# Nanobody variants against flowering-promoting factor 1-like protein 1

The surface this nanobody covered on flowering-promoting factor 1-like protein 1, a rosid protein, was mostly loop, with some strand and a helical patch. It offered exposed backbone for hydrogen bonds alongside hydrophobic side chains for packing. All structures and outcomes here were computed, not measured in an experiment.

Target sequence: MITRILHYYGGSQQQRMRRKILLHLPTNEVVSSYGSLEKILKGLGWERYYSDADHLLQFHKRTSIDLISLPRDFSKFNSIHMYDIVVKNPNVFHVRDM

Starting nanobody: QVQLQESGGGLVQPGGSLRLSCAASGFTSGTIRMSWVRQAPGEGREWVSSILLGDGSTYYDDSVKGRFTIARDNVKNTLYLLMDSLKSDDTAVYYCTTEVLDEDTEIARLVWGQGTQVTVSS

Predicted starting complex, target first:
């Protein structure tokens, strides 16, 4: 539900819409692909969940009520998804400006 | 859109049995799994059991394994928790919950029922 509330003002707003990055705190590395994200999540106990929604990349934990649901197309992965990952994995990830 | 309603709670003696029901309605996209969560007075929420709707796999917290059984009736869209060999430690409000996908972002979020009270008097 969270939507960016930025208004277009003649094409000069790209700096204010700068992409966020997802940082993996233990390694201080930027999560730059779903391959690296999946490896980190598996180490935290997450498993791939396969549903009928083949446009999504989904993870669950067997002993938790949480589900991570991401767009399969990495180009659609944005700060909304990053914040969701942070909340579902306390003290593991951080979102910051590029 | 998704609405969940629990029922079947009550007062029972130790060693007794109860069957909880969760009527589900309003599914608009693939509901992925359904879960039971409980909360005792003054405590946080504790996951009890889940069932995956895709392949029917079931999972249980160690404290309830062998005593509780989760099951789903796909025709009635009803989730059950069969509780046997109840103990005073099982006293709690039991909630049914499921994940739904946000219409815009498709982030998974939880929908909760109102809960049903289970009291095991020693």
């Amino acid at each position: 539900m969270i939507t960016r509330i930025l208004h277009y003002y003649g094409g000069s707003q790209q700096q204010r819409m700068r992409r966020k990055i997802l940082l993996h705190l233990p390694t201080n590395e930027v999560v730059s692909s779903y391959g690296s994200l999946e490896k980190i999540l598996k180490g935290l106990g997450w498993e791939r969940y396969y549903s009928d929604a083949d446009h999504l990349l989904q993870f669950h934990k067997r002993t938790s009520i949480d589900l991570i649901s991401l767009p399969r197309d990495f180009s659609k992965f944005n700060s909304i998804h990053m914040y969701d990952i942070v909340v579902k994995n306390p003290n593991v990830f951080h979102v910051r400006d590029m | 859109q998704v609405q969940l309603q629990e029922s079947g709670g009550g007062l029972v003696q130790p060693g007794g049995s109860l069957r909880l029901s969760c009527a589900a309605s309003g599914f608009t996209s693939g509901t992925i799994r359904m879960s039971w969560v409980r909360q005792a007075p003054g405590e946080g929420r504790e996951w009890v059991s889940s069932i995956l709707l895709g392949d029917g796999s079931t999972y249980y917290d160690d404290s309830v394994k062998g005593r509780f059984t989760i099951a789903r009736d796909n025709v009635k869209n009803t989730l059950y928790l069969l509780m046997d060999s109840l103990k005073s430690d099982d006293t709690a409000v039991y909630y049914c919950t499921t994940e739904v996908l946000d219409e815009d972002t498709e982030i998974a979020r939880l929908v909760w029922g109102q809960g049903t009270q289970v009291t095991v008097s020693s």

Numbering runs sequentially along each chain and follows no antibody scheme. Every change was made in the binder, and each mutant was built from and compared with the template, meaning the best design so far.

## Mutant 1: Ala32, Arg35 and Lys59

From what the model said, alanine in place of Ile32, arginine in place of Ser35 and lysine in place of Tyr59 likely diminished binding greatly. In the template, Ile32 lay against target Tyr49 and Leu67, Tyr59 rested on target Arg62, and Ser35 just grazed target Ile65. The mutant could not be placed reliably, so lost packing and crowding by the arginine were only possible explanations.

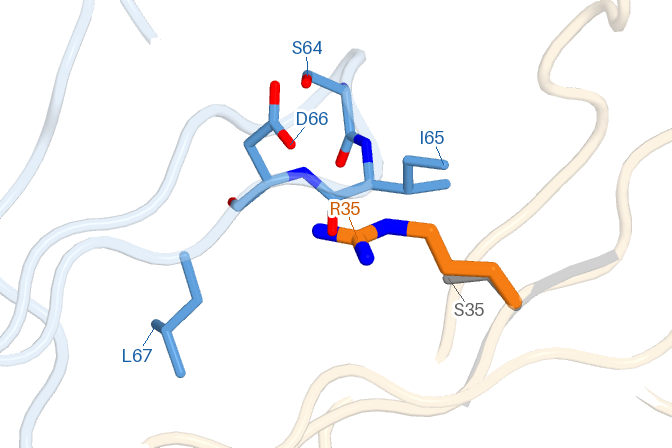
Arginine (orange) in place of Ser35 (gray), laid onto the template's pose, with target Ser64, Ile65, Asp66 and Leu67 in blue. Dashes in these pictures mark polar contacts in a single prediction; the text goes by what most predictions agree on, which may be fewer bonds.

## Mutant 2: Arg32 and Gly33

The mutant with arginine in place of Ile32 and glycine in place of Arg33 performed far worse than the template in the prediction. Arg33, in CDR1, had hydrogen-bonded to the backbone of target Lys61, Ser64, Ile65 and Asp66. No dependable pose emerged, but an arginine one position earlier apparently could not stand in for it.

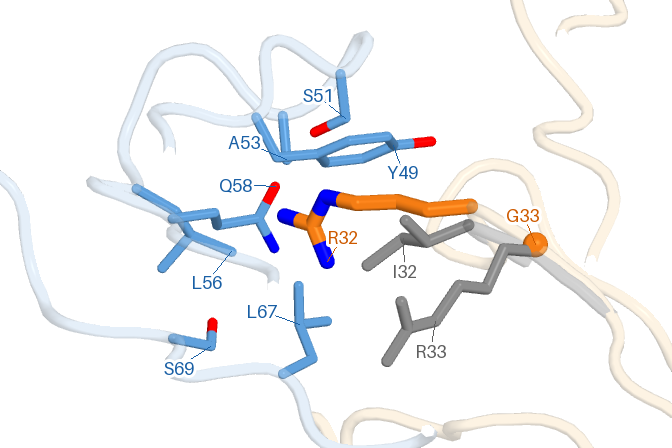
Arginine in place of Ile32 and glycine in place of Arg33, overlaid on the template's pose near target Tyr49, Leu56 and Leu67.

## Mutant 3: Gln33 and Phe35

Taken together, glutamine in place of Arg33 and phenylalanine in place of Ser35 appeared to disfavor predicted binding. Glutamine can donate hydrogen bonds, but lacks the reach and charge that arginine brought to the target loop. Whether the new ring met target Ile65 was unclear, as the pose was uncertain.

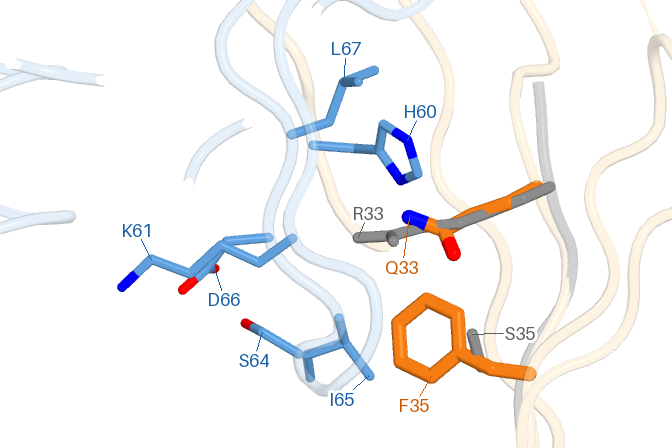
Glutamine in place of Arg33 and phenylalanine in place of Ser35, overlaid on the template's pose near target Lys61, Ser64 and Ile65.

## Mutant 4: Ala35 and Arg108

With alanine in place of Ser35 and arginine in place of Ala108, the binder was expected to underperform the template badly. Ala108, in CDR3, had sat against target Leu67 while its backbone hydrogen-bonded to target Lys88. A long cation may fit poorly beside that lysine, though there was no trustworthy structure to check.

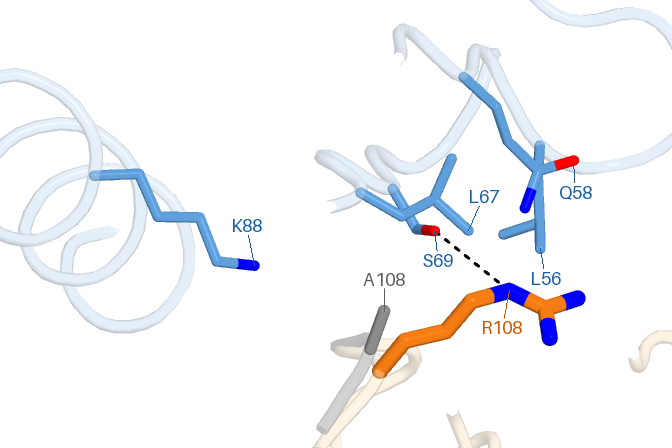
Arginine in place of Ala108, with target Gln58, Leu67 and Lys88.

## Mutant 5: Glu33, Tyr106 and Phe108

Given glutamate in place of Arg33, tyrosine in place of Glu106 and phenylalanine in place of Ala108, the binder's hold was predicted to loosen sharply. Glutamate cannot donate the hydrogen bonds that Arg33 made to the target backbone, and phenylalanine may have crowded target Leu67. Glu106 had hydrogen-bonded to target His55. With no settled pose, the contributions could not be separated.

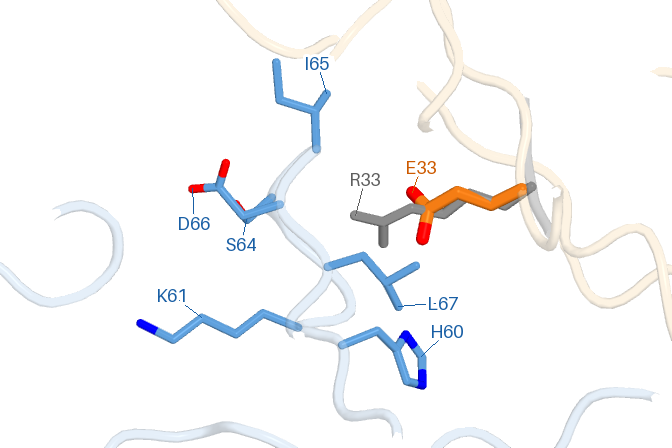
Glutamate in place of Arg33, overlaid on the template's pose near target Lys61, Ser64 and Asp66.

## Mutant 6: Phe59 and Asp101

The likely effect of phenylalanine in place of Tyr59 and aspartate in place of Leu101 was much weaker modelled binding. The first change removed a hydroxyl from the ring lying on target Arg62. The second put a charge where leucine had brushed target Leu56, Gln58 and Ser69. These modest contacts did not explain so large a drop, and the new ones were unresolved.

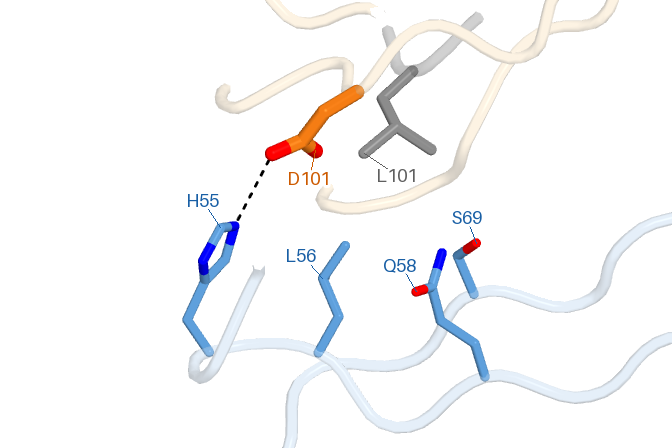
Aspartate in place of Leu101, with target His55, Leu56, Gln58 and Ser69.

## Mutant 7: Ala33, Ala52 and Val107

According to the model, alanine in place of Arg33, alanine in place of Leu52 and valine in place of Ile107 likely reduced binding severely. Leu52 had touched target Tyr49, and Ile107 had nestled against the target's helical Ile80, His81 and Asp84. Shortening both along with Arg33 probably thinned the interface in several places, although no clear binding mode came out.

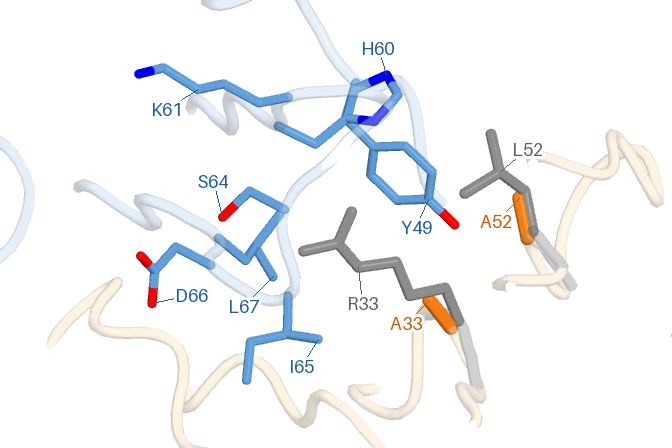
Alanines in place of Arg33 and Leu52, overlaid on the template's pose near target Tyr49, His60 and Ile65.

## Mutant 8: Gly33, Ile54 and Met101

The mutant with glycine in place of Arg33, isoleucine in place of Gly54 and methionine in place of Leu101 was computed to fare far worse than the template. Gly54 had made no lasting target contact and Leu101 only glancing ones. Losing the Arg33 hydrogen bonds was thus the simplest inference, with no reliable pose to confirm it.

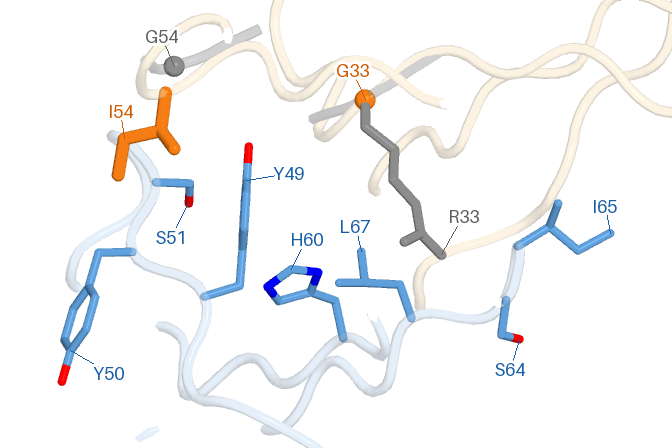
Glycine in place of Arg33 and isoleucine in place of Gly54, overlaid on the template's pose near target Tyr49, His60 and Ile65.

## Mutant 9: Met32 and Ile108

As a pair, methionine in place of Ile32 and isoleucine in place of Ala108 appeared to disfavor binding strongly in the model. Both original residues had leaned on target Leu67. Both replacements were hydrophobic too, suggesting that shape mattered here, but their placement remained uncertain.

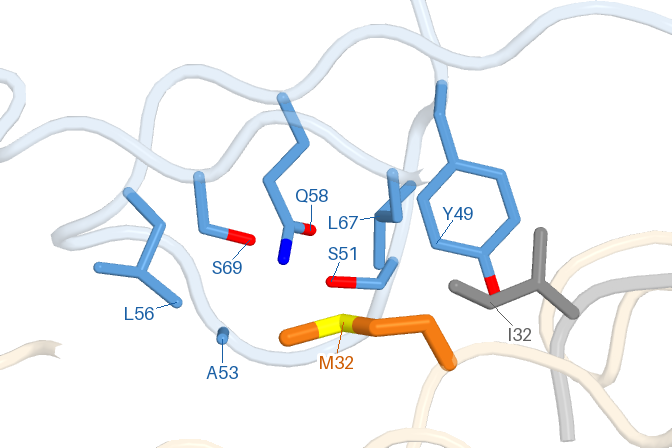
Methionine in place of Ile32, with target Tyr49, Leu56 and Leu67.

## Mutant 10: Ser105, Lys106 and Ala107

With serine in place of Thr105, lysine in place of Glu106 and alanine in place of Ile107, the binder was expected to fall far short of the template. The changes trimmed the side chains that had met target Ile80 and reversed the charge beside target His55. Either could have unseated CDR3, and the model found no convincing pose. The starting design remained the template.

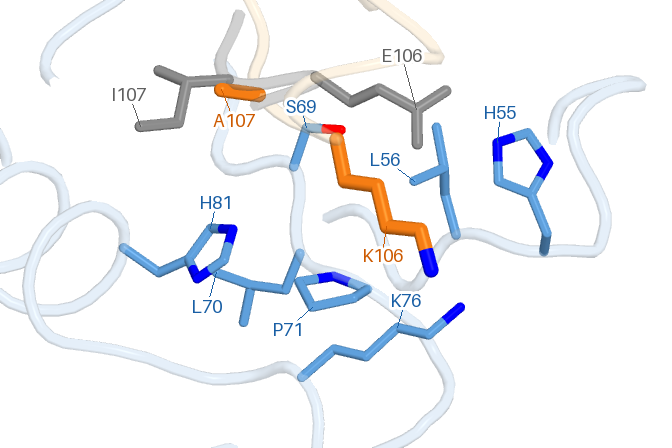
Lysine in place of Glu106 and alanine in place of Ile107, overlaid on the template's pose near target His55, Pro71 and His81.

## Mutant 11: Phe52, Tyr106 and Ser110

Given phenylalanine in place of Leu52, tyrosine in place of Glu106 and serine in place of Leu110, the binder's hold was predicted to tighten greatly. Tyr106 gave up the hydrogen bond to target His55, but kept the packing against target His55 and Leu56 and extended it to Pro71. Its backbone still bonded to target Ser69. Phe52 reached target His60 as well as Tyr49, while Ser110 let go of target Ile65.

Elsewhere, binder Trp47 gained contact with target Ser64, and binder Tyr59 with target His60. Binder Ile32 lost its backbone bond to target Tyr49, and binder Val37 left target Ile65. Broader aromatic packing plausibly outweighed the losses, though no change was isolated and Tyr106 had not rescued mutant 5. This mutant became the template.

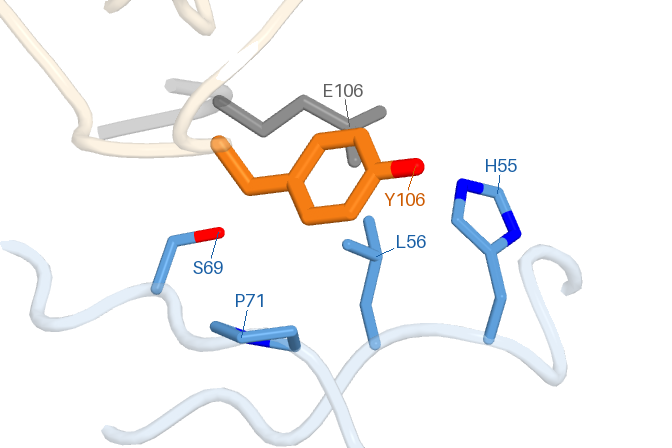
Tyrosine in place of Glu106, with target His55, Leu56, Ser69 and Pro71.

## Mutant 12: Leu55, Leu105 and Leu107

The likely effect of leucine in place of each of Asp55, Thr105 and Ile107 was far weaker predicted binding. Asp55 had only skimmed target Tyr49, whereas Thr105 and Ile107 had fitted against the helical patch, with the Thr105 backbone bonded to target His81. Leucine branches farther from the backbone than either and may have spoiled that fit, though the complex could not be modelled with confidence.

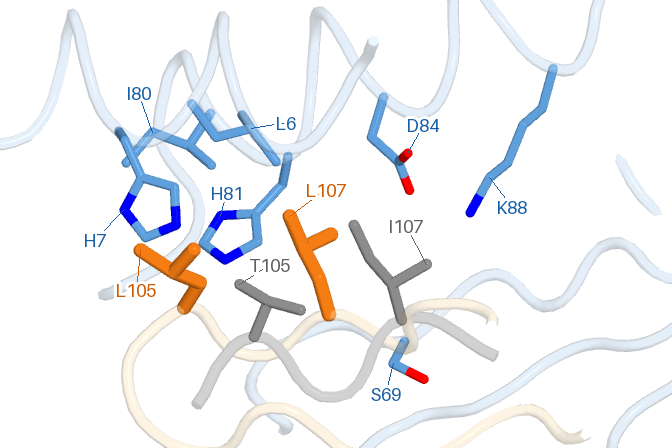
Leucines in place of Thr105 and Ile107, with target Ile80, His81 and Asp84.

## Mutant 13: Leu52 and Ala99

From what the model said, leucine in place of Phe52 and alanine in place of Glu99 likely enhanced binding. The restored leucine touched both target Tyr49 and His60, so those contacts did not require a ring. Ala99 still met target Leu67, perhaps sparing the cost of holding a charge against a hydrophobic side chain.

Relative to the template, binder Arg33 gained hydrogen bonds to target His60 and the Lys61 backbone. It lost those to the target Ile65 and Asp66 backbone, along with its packing against Ile65, which binder Thr97 now contacted. Both changes were carried forward in the new template.

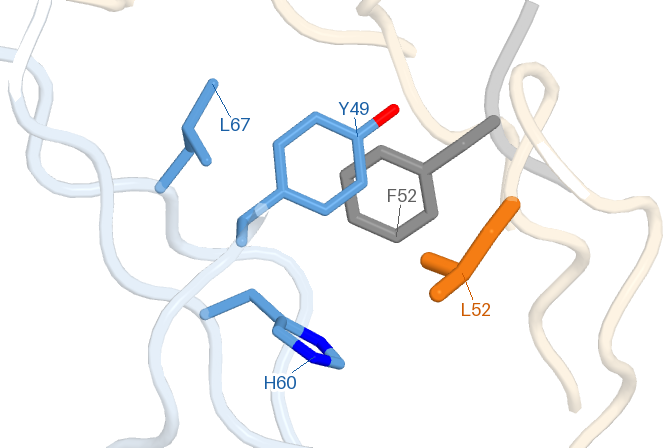
Leucine in place of Phe52, with target Tyr49, His60 and Leu67.

## Mutant 14: His59 and Val99

The mutant with histidine in place of Tyr59 and valine in place of Ala99 performed worse than the template in the prediction. His59 still lay on target Arg62, and Val99 on target Leu67. Binder Ile107 lost touch with target His81, while binder Arg33 and Trp47 picked up target Ile65 and Ser64, respectively. These shifts did not clearly explain the decline.

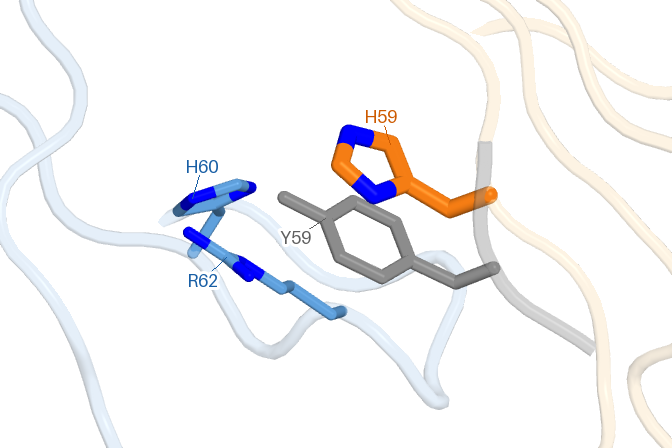
Histidine in place of Tyr59, with target His60 and Arg62.

## Mutant 15: Asn33, Arg59 and Val97

Taken together, asparagine in place of Arg33, arginine in place of Tyr59 and valine in place of Thr97 appeared to disfavor modelled binding heavily. Asn33 lost the hydrogen bonds to the target loop and, like Val97, scarcely reached target Ile65. Arg59 traded packing against target Arg62 for a salt bridge with target Glu47, which apparently could not make up the difference.

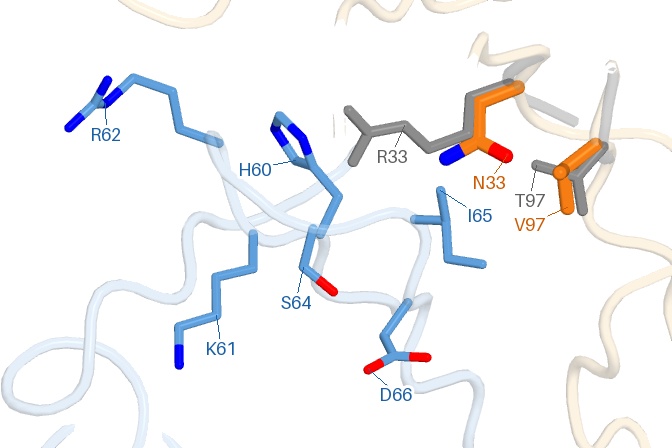
Asparagine in place of Arg33 and valine in place of Thr97, with target His60, Arg62 and Ile65.

## Mutant 16: Trp30 and Trp33

With tryptophan in place of both Gly30 and Arg33, the binder was expected to trail the template by a wide margin. Position 30 made no persistent target contact before or after. Trp33 lay against target His60, Ile65 and Leu67 but made none of arginine's hydrogen bonds, suggesting that bulk was a poor substitute for them.

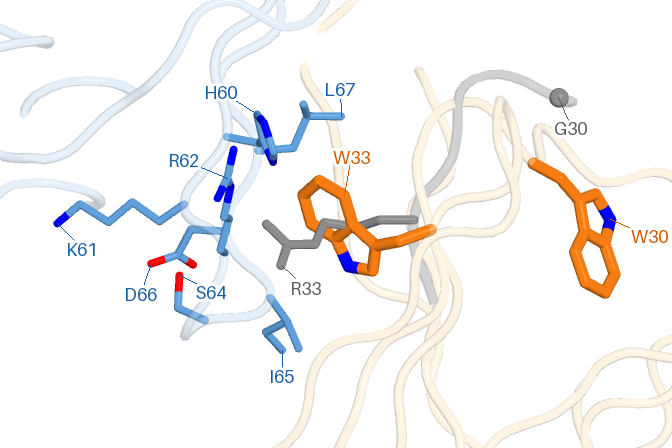
Tryptophans in place of Gly30 and Arg33, with target His60, Ile65 and Leu67.

## Mutant 17: Asp107, Met108 and Met110

Given aspartate in place of Ile107 and methionine in place of both Ala108 and Ser110, the binder's hold was predicted to loosen markedly. Asp107 would put a negative charge near target Asp84, and Met108 would add bulk at target Leu67. Ser110 had made only marginal contact with target Ile65. Repulsion and crowding were plausible, but no firm pose showed them.

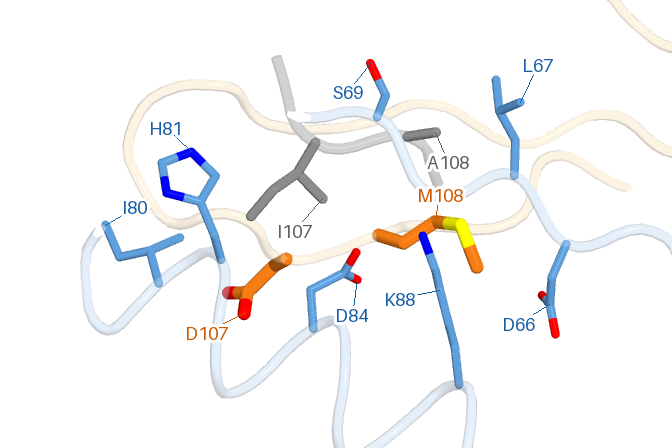
Aspartate in place of Ile107 and methionine in place of Ala108, overlaid on the template's pose near target Leu67, Asp84 and Lys88.

## The best design

Mutant 13 was the best overall, with a confidently modelled interface and far better predicted binding than the start. It carried alanine in place of Glu99, tyrosine in place of Glu106 and serine in place of Leu110.

Final nanobody: QVQLQESGGGLVQPGGSLRLSCAASGFTSGTIRMSWVRQAPGEGREWVSSILLGDGSTYYDDSVKGRFTIARDNVKNTLYLLMDSLKSDDTAVYYCTTAVLDEDTYIARSVWGQGTQVTVSS

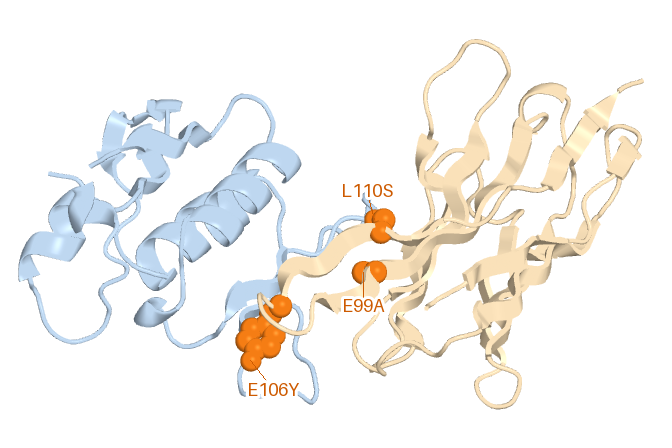
The whole final complex, with the target pale blue, the binder pale orange and the side chains that differ from the start as orange spheres.

## What this target wants from a binder

The predictions favored arginine at binder position 33, a long hydrogen-bond donor that reached target His60 and the backbone of Lys61, Arg62 and Ser64. Every mutant lacking it ranked lower, although each also carried other changes. Around it, binder Trp47 and Tyr59 covered target Arg62, binder Leu52 met target Tyr49 and His60, and binder Thr97 and Trp112 met target Ile65.

In CDR3, the favored combination had an aromatic Tyr106 over target His55, Leu56 and Pro71, with beta-branched Thr105 and Ile107 on the target's helical patch. Small alanines at binder positions 99 and 108 sat against target Leu67.

Since changes always came in groups, the warnings are inferences too. The predictions argued against replacing binder Arg33, Ile32 or Tyr59, enlarging Ala108, and shortening, reshaping or charging Ile107.